# Substitutions in a minibinder against a Streptomyces receiver domain protein

Our target is the cyclic-phosphate processing Receiver domain-containing protein from Streptomyces.

Target sequence: MQQLIPGPAPVILAIDDLRALPRATRLARTSRDGVQLLQEHRDVFIDELWLDHDLGGDDSIMPVVTLLEEAAFHGRPFHIGTVYVHSANPVGAETVVRSLSHWKYHVRRTAAQ

Starting minibinder: GLAEQLRAKMARVVEMGSIKGLDKVYIDTMNKHGHLLSEETRDQLADERFDLREELFKRMARAQ

In silico complex, binder last:
């Protein structure tokens, strides 16, 4: 008798210095930790990736964006269902959306308010 | 003016080969002063930054 294999729980990653995201499987508060978090998930399907541009002080999401772009440039993009950009910084949000959409990631910009 | 100053900074950073520097210069400048530019100029600068990033990725690929 085969046991039913439970469906995989969604992998929901967030990189946000302030916001609590109860649905997130893992949360990183800095760009450095966000890069490490993504690298830990290099060979895992990521159902949702939630990005805020401003990560406190002079820190921003752009090192994470660069990691995603570089991977795609070398022919091995991260496997992400949807990237959600939810930033109150319109320049930052537009920059992230423009960069990641070019590399064919599925990107959705959500209302910052 | 501000647009030409940003273009010059971006060009210098690209010459140095730094993607992180390019993004920082662009985002910091546009956050602090971008409201002083027309929407058209902001779009042009956004496209220019992207083109410069692609050039840097191509440069890195040739070095490998």
């Amino acid at each position: 008798m085969q046991q039913l294999i439970p469906g995989p729980a969604p992998v929901i990653l967030a990189i946000d210095d302030l916001r609590a995201l109860p649905r997130a499987t893992r949360l990183a508060r800095t760009s450095r930790d966000g890069v490490q978090l993504l690298q830990e998930h290099r060979d895992v399907f990521i159902d949702e990736l939630w990005l805020d541009h401003d990560l406190g002080g002079d820190d921003s999401i752009m090192p994470v964006v660069t990691l995603l772009e570089e991977a795609a440039f070398h022919g091995r993009p991260f496997h992400i269902g949807t990237v959600y950009v939810h930033s109150a910084n319109p320049v930052g949000a537009e920059t992230v959306v423009r960069s990641l959409s070019h590399w064919k990631y599925h990107v959705r910009r959500t209302a910052a308010q | 003016g501000l647009a030409e100053q940003l273009r010059a900074k971006m060009a210098r950073v690209v010459e140095m080969g730094s993607i992180k520097g390019l993004d920082k210069v662009y985002i910091d400048t546009m956050n602090k002063h971008g409201h002083l530019l027309s929407e058209e100029t902001r779009d042009q600068l956004a496209d220019e930054r992207f083109d410069l990033r692609e050039e840097l990725f191509k440069r890195m690929a040739r070095a490998q």

Every structure and every change in binding here is predicted by a computational model, not measured.

## 1. Y26F

Let's begin on the binder's second helix, where Tyr26 just grazes the target's Val91 and Thr95. Y26F removes its hydroxyl group.

Predicted binding is essentially unchanged, so the starting sequence remains our working design. Phenylalanine brushes the same residues just as lightly, which suggests that the hydroxyl contributes little.

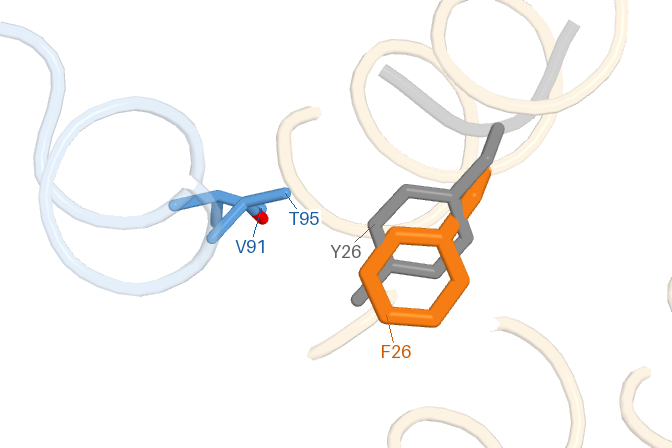
Y26F, with the old side chain in gray, the new one in orange, and the target's Val91 and Thr95 in blue. Throughout, dashed lines are the polar contacts of just the one model drawn; the description keeps to bonds found in a majority of the models.

## 2. A46G

Over on the third helix, the binder's Ala46 rests against the target's Arg98. A46G takes away its methyl group.

The calculation has no real preference, and we keep alanine. Glycine hardly reaches Arg98, so that small patch of packing seems dispensable.

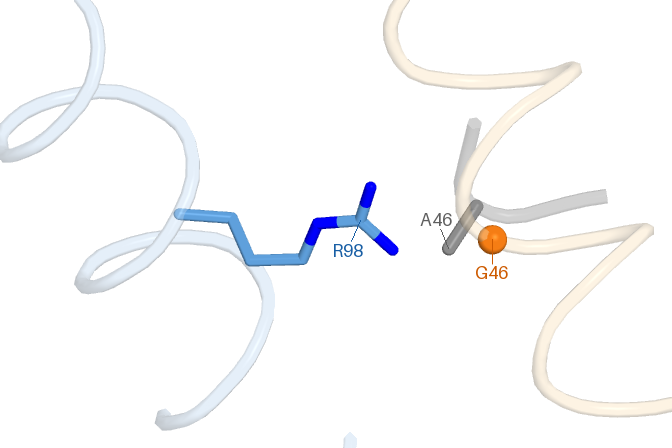
A46G beside the target's Arg98.

## 3. D23L

Asp23, on the binder's second helix, lies against the target's Met62. D23L offers that methionine a nonpolar neighbor in place of a charged one.

This candidate is predicted to bind more weakly, and aspartate stays. The leucine cannot be placed reliably, so we have no contacts to explain the loss.

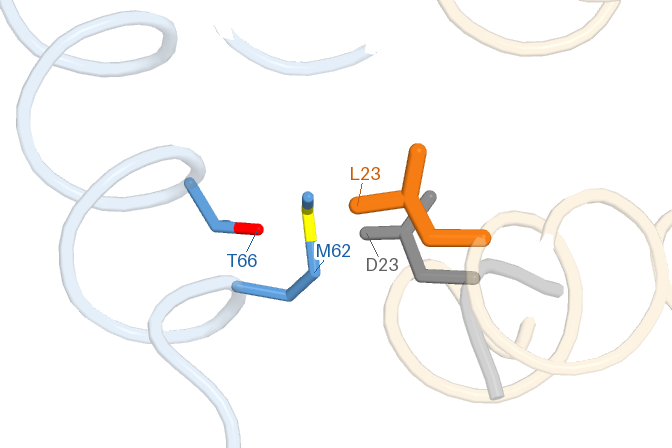
D23L with the target's Met62 and Thr66.

## 4. F50L

In the middle of the third helix, the binder's Phe50 leans on the target's His102. F50L trades its ring for a smaller, branched side chain.

The substitution is expected to enhance affinity greatly, and it enters the working design. Leu50 keeps His102 and also meets the target's Arg98 and Ser99, while the binder's Glu54 gains contact with the target's Trp103. A compact aliphatic group probably fits this stretch of target helix better than a broad, rigid ring does.

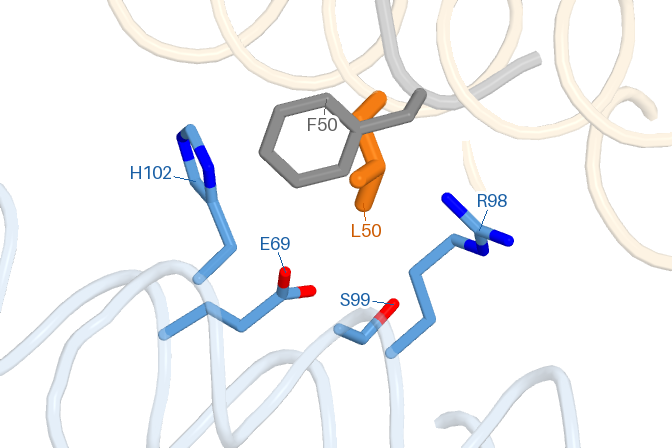
F50L among the target's Glu69, Arg98, Ser99 and His102.

## 5. N31D

Back on the second helix, the binder's Asn31 hydrogen-bonds to Asn89 in a target loop and touches the target's Val91. N31D keeps the shape but adds a negative charge.

Affinity is expected to stay about level, so we retain asparagine. Aspartate holds on to Val91 and loses the hydrogen bond, which is apparently worth little.

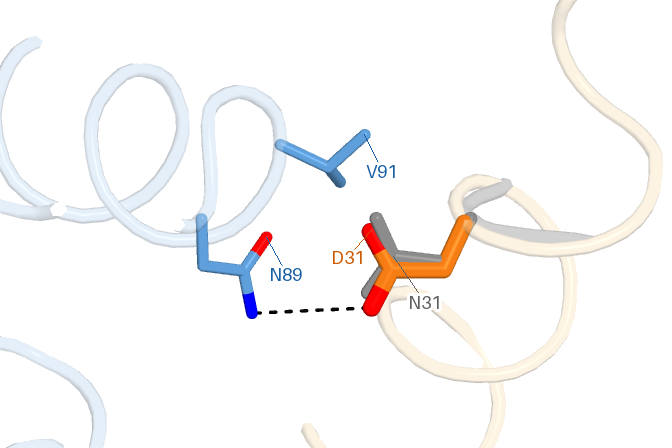
N31D near the target's Asn89 and Val91.

## 6. F57S

Now consider the binder's Phe57, on the third helix, surrounded by the target's Thr66, Glu69, Glu70, Phe73 and Trp103. F57S puts a small polar group there.

The calculation strongly disfavors this candidate, and we set it aside. Serine manages only a glancing contact with Phe73. The likely cost is buried nonpolar surface, since serine is too short to fill the space beside the target's aromatic rings.

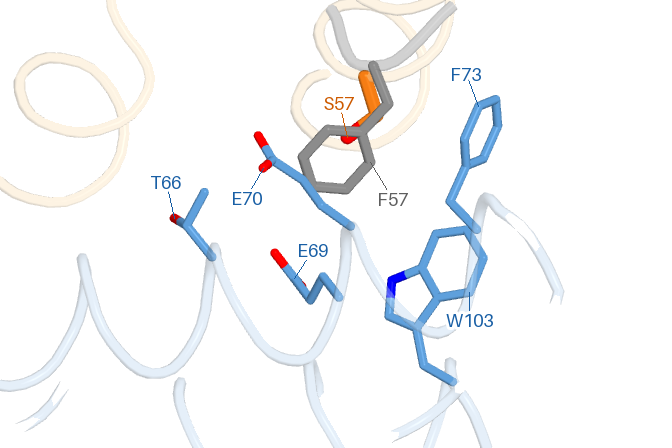
F57S amid the target's Thr66, Glu69, Glu70, Phe73 and Trp103.

## 7. R49Q

Arg49, also on the binder's third helix, lies against the target's Thr95 and hydrogen-bonds to its Ser99. R49Q makes the side chain shorter and neutral.

We see no appreciable change in predicted binding, and arginine remains. Glutamine gives up the hydrogen bond and only skims Thr95, while the binder's Leu50 loses touch with the target's His102. The interface appears able to spare these contacts.

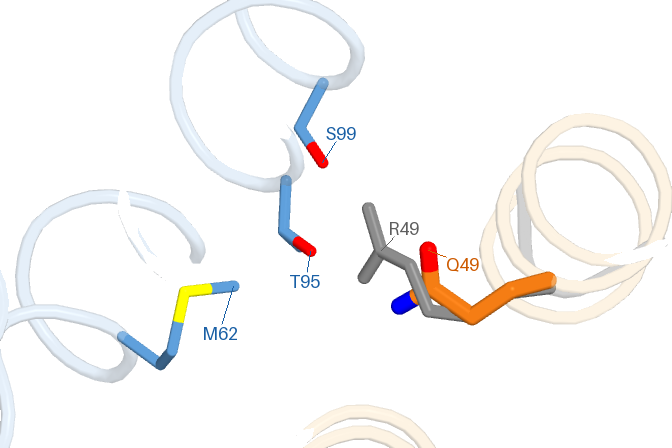
R49Q with the target's Met62, Thr95 and Ser99.

## 8. I27S

From the second helix, the binder's Ile27 nestles against the target's His53, Val91 and Thr95. I27S replaces its hydrocarbon bulk with a small alcohol.

This is expected neither to help nor to hurt, so the working design stands. Serine makes no lasting contact with the target, and the contacts do not explain why that comes so cheaply. A residue can look well packed and still be replaceable.

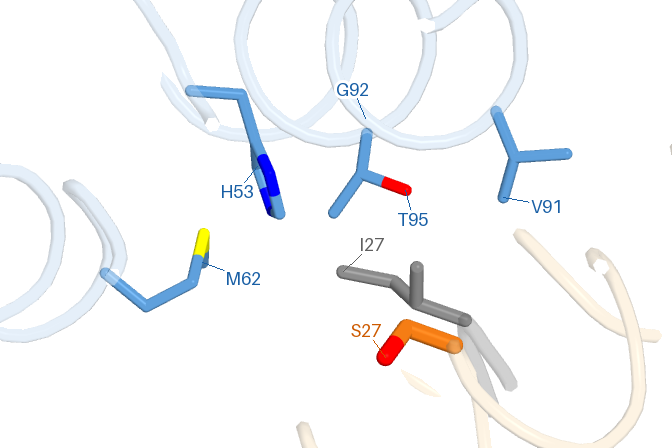
I27S facing the target's His53, Met62, Val91 and Thr95.

## 9. E54Q

The binder's Glu54 sits on the third helix, against the target's Trp103. E54Q removes the charge while preserving the length.

The substitution is expected to reduce affinity, and we keep glutamate. Glutamine leaves Trp103 for the target's His102, touching it and forming a hydrogen bond. Perhaps that bond cannot repay the lost tryptophan contact or the lost charge; this candidate does not separate the two.

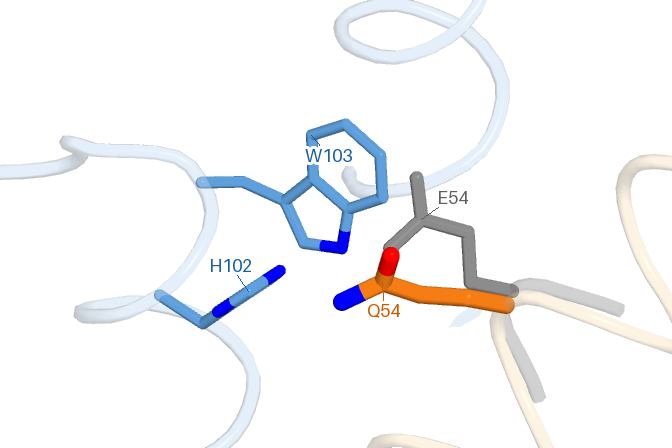
E54Q beside the target's His102 and Trp103.

## 10. K58R

One helical turn along, the binder's Lys58 lies against the target's Phe73. K58R carries the same positive charge on a broader, flatter tip.

The calculation treats the two about equally, so lysine stays. Arginine also rests on Phe73, probably doing much the same job. The binder's Glu54 picks up a hydrogen bond to the target's His102, with no evident benefit.

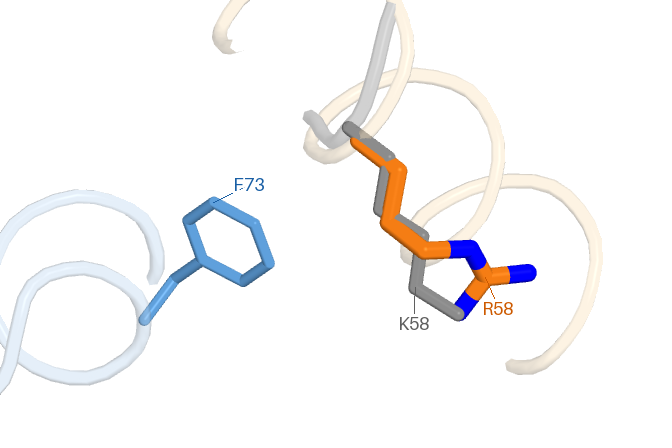
K58R next to the target's Phe73.

## 11. M60R

Near the end of the third helix, the binder's Met60 scarcely reaches the target's Glu70. M60R replaces it with a long, positively charged side chain.

This candidate is predicted to bind more tightly, and the working design becomes F50L + M60R. Arg60 forms a salt bridge with Glu70. The gain plausibly comes from turning a marginal contact into a pairing of opposite charges.

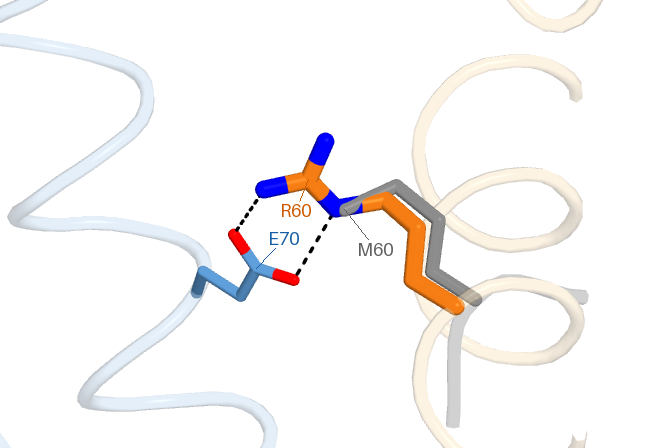
M60R opposite the target's Glu70.

## 12. A46W

We return to the binder's Ala46 and its contact with the target's Arg98. A46W installs a large indole ring on the third helix.

Predicted binding is far weaker, so alanine keeps its place. Tryptophan touches the target's Thr95, Arg98 and Ser99, and the binder's Arg60 adds packing against the target's Glu70. Even a like-charge encounter between binder Asp43 and target Glu94 disappears.

But look at what else goes: the salt bridge from binder Asp47 to Arg98, and the hydrogen bond from binder Arg49 to Ser99. Since glycine is tolerated here, the likely problem is bulk that disturbs how the helices sit together.

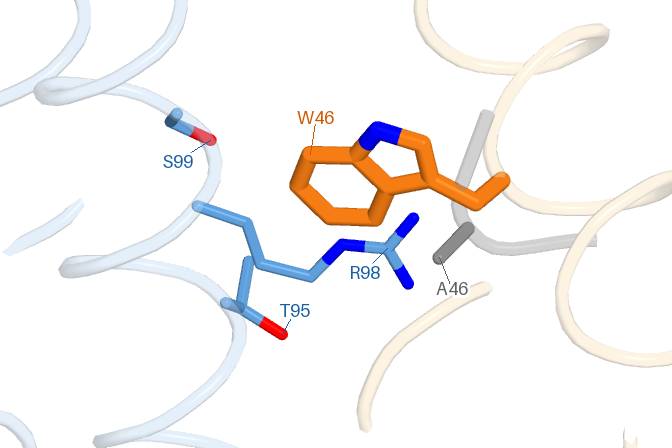
A46W with the target's Thr95, Arg98 and Ser99.

## 13. D23Y

Here again is the binder's Asp23, on the second helix against the target's Met62. D23Y gives it an aromatic ring with a polar tip.

The substitution is expected to hurt, and we do not carry it forward. Tyrosine hydrogen-bonds to the target's His53 and presses against His53, Met62 and Thr95. Meanwhile, the binder's Ile19, Ile27 and Met30 lose their contacts with the target's Thr66, His53 and Val91, respectively. The ring may displace its neighbors, and together with the leucine result, this suggests that a small polar residue suits the position.

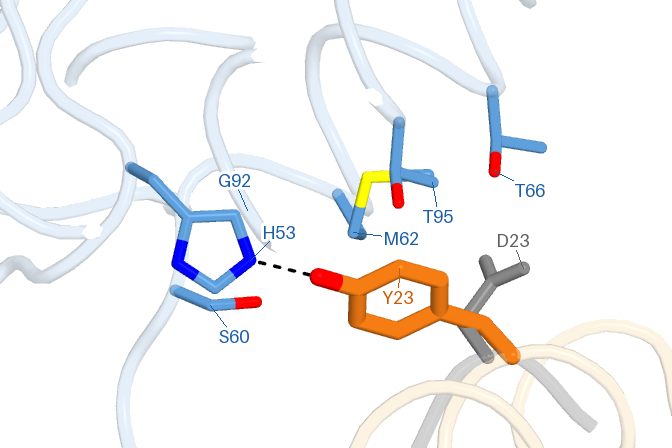
D23Y among the target's His53, Met62, Thr66 and Thr95.

## 14. R53K

On the third helix, the binder's Arg53 hydrogen-bonds to the target's Thr66 and forms a salt bridge with its Glu69. R53K keeps the charge on a slimmer side chain.

Lysine is favored by the calculation, making the working design F50L + R53K + M60R. It preserves both polar interactions and adds packing against the same residues, and the binder's Phe57 also gains contact with Thr66. The smaller tip probably allows a closer fit without sacrificing the charge pair.

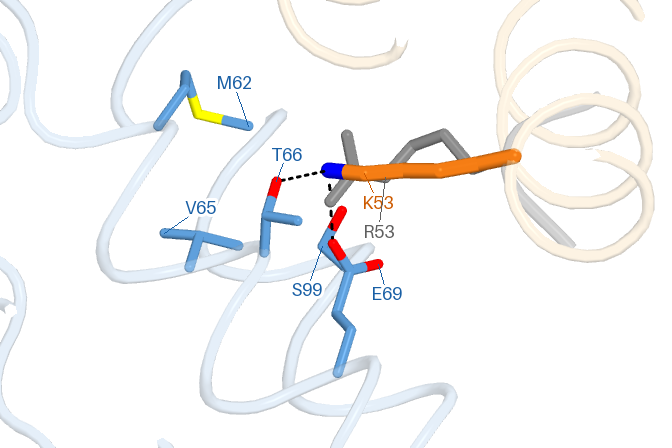
R53K near the target's Met62, Thr66, Glu69 and Ser99.

## 15. L50V

The binder's Leu50 now spans the target's Arg98, Ser99 and His102 from the third helix. L50V shortens it by one carbon.

Predicted affinity hardly moves, and leucine stays. Valine keeps Arg98 and His102 but lets go of Ser99, while the binder's Arg49 settles against the target's Thr95 and hydrogen-bonds to its backbone. Either compact aliphatic residue seems to suit this spot.

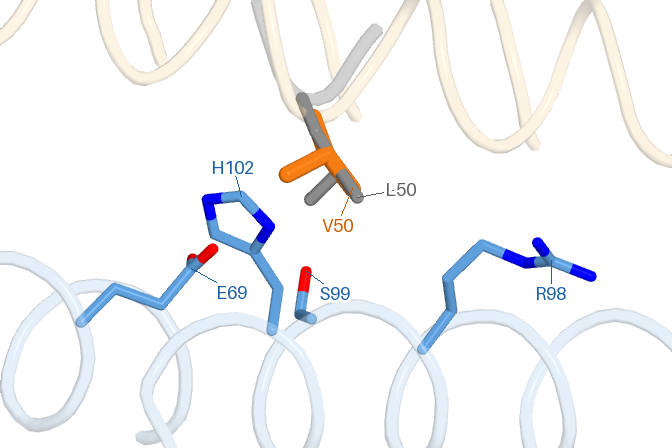
L50V with the target's Glu69, Arg98, Ser99 and His102.

## 16. F57L

Further along that helix, the binder's Phe57 contacts the target's Thr66, Glu69, Glu70, Phe73 and Trp103. F57L removes the ring but keeps the position nonpolar.

This candidate is predicted to bind about as tightly, so we stay with phenylalanine. Leucine reaches only Glu70 and Phe73, and the binder's Ala61 comes into contact with Phe73 as well. Set beside the serine result, this suggests that hydrophobic bulk matters more here than aromaticity.

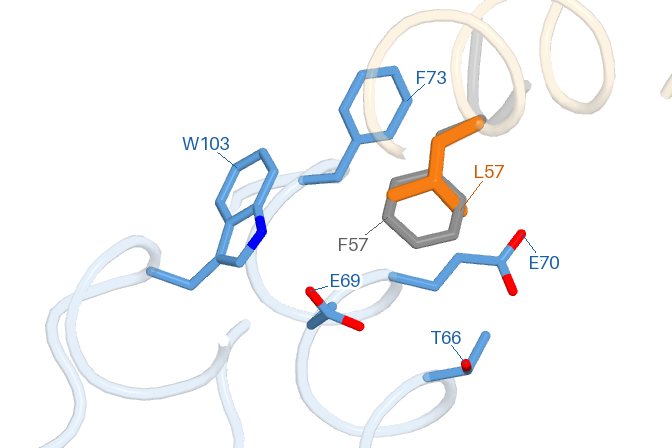
F57L among the target's Thr66, Glu69, Glu70, Phe73 and Trp103.

## 17. I27L

In the working design, the binder's Ile27 reaches from the second helix to the target's His53, Met62 and Thr95. I27L moves the side chain's branch point.

The calculation is indifferent, and isoleucine remains. Leucine keeps Met62 and Thr95 but not His53, while the binder's Ile19 and Met30 slip away from the target's Thr66 and Val91, respectively. As with serine, the exact packing here seems to matter little.

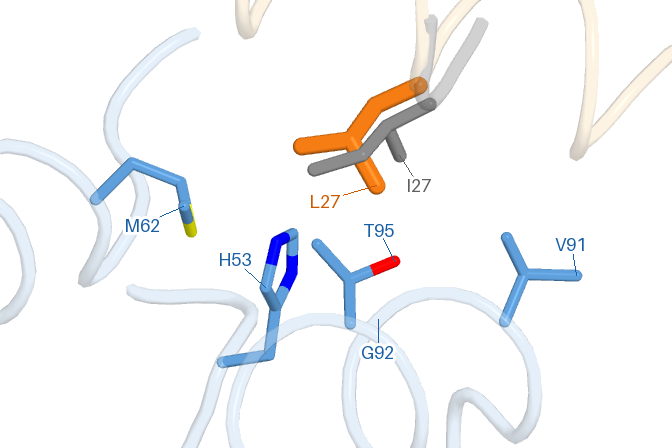
I27L facing the target's His53, Met62, Val91 and Thr95.

## What this target wants from a binder

The best design in the series is F50L + R53K + M60R. It has a confidently modelled interface and is predicted to bind far more tightly than the start.

Final sequence: GLAEQLRAKMARVVEMGSIKGLDKVYIDTMNKHGHLLSEETRDQLADERLDLKEELFKRRARAQ

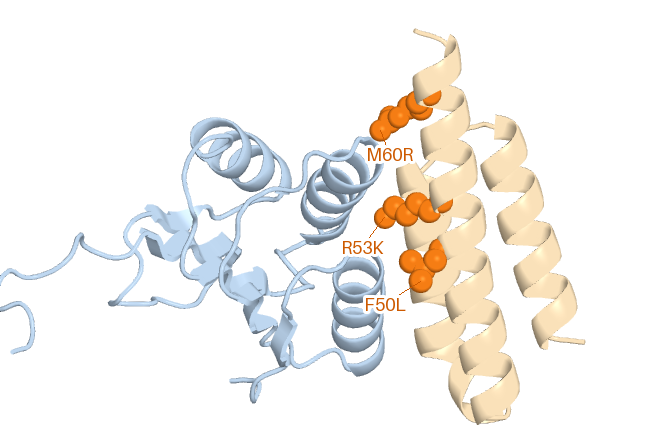
The whole final complex, with the target in pale blue, the binder in pale orange, and the side chains of F50L + R53K + M60R as orange spheres.

The predictions put most of the weight on the binder's third helix. They favor a compact aliphatic residue at position 50, leucine or valine, against the target's Arg98 and His102. At position 57 they favor a substantial hydrophobic one, phenylalanine or leucine, beside the target's Phe73. Around these, the preferred binder residues are charged: Lys53 for the target's Glu69, Arg60 for its Glu70, and Glu54 beside its Trp103.

Binder position 46 is best kept small, as alanine or glycine, and on the second helix, position 23 fares best as aspartate. Positions 26, 27, 31, 49 and 58 tolerate the substitutions tried.

What should we avoid in the binder? The calculation disfavors aromatic bulk at 46 or 50, a small polar residue at 57, leucine or tyrosine at 23, and glutamine at 54. When a larger side chain offers new contacts, check what its neighbors give up to make room.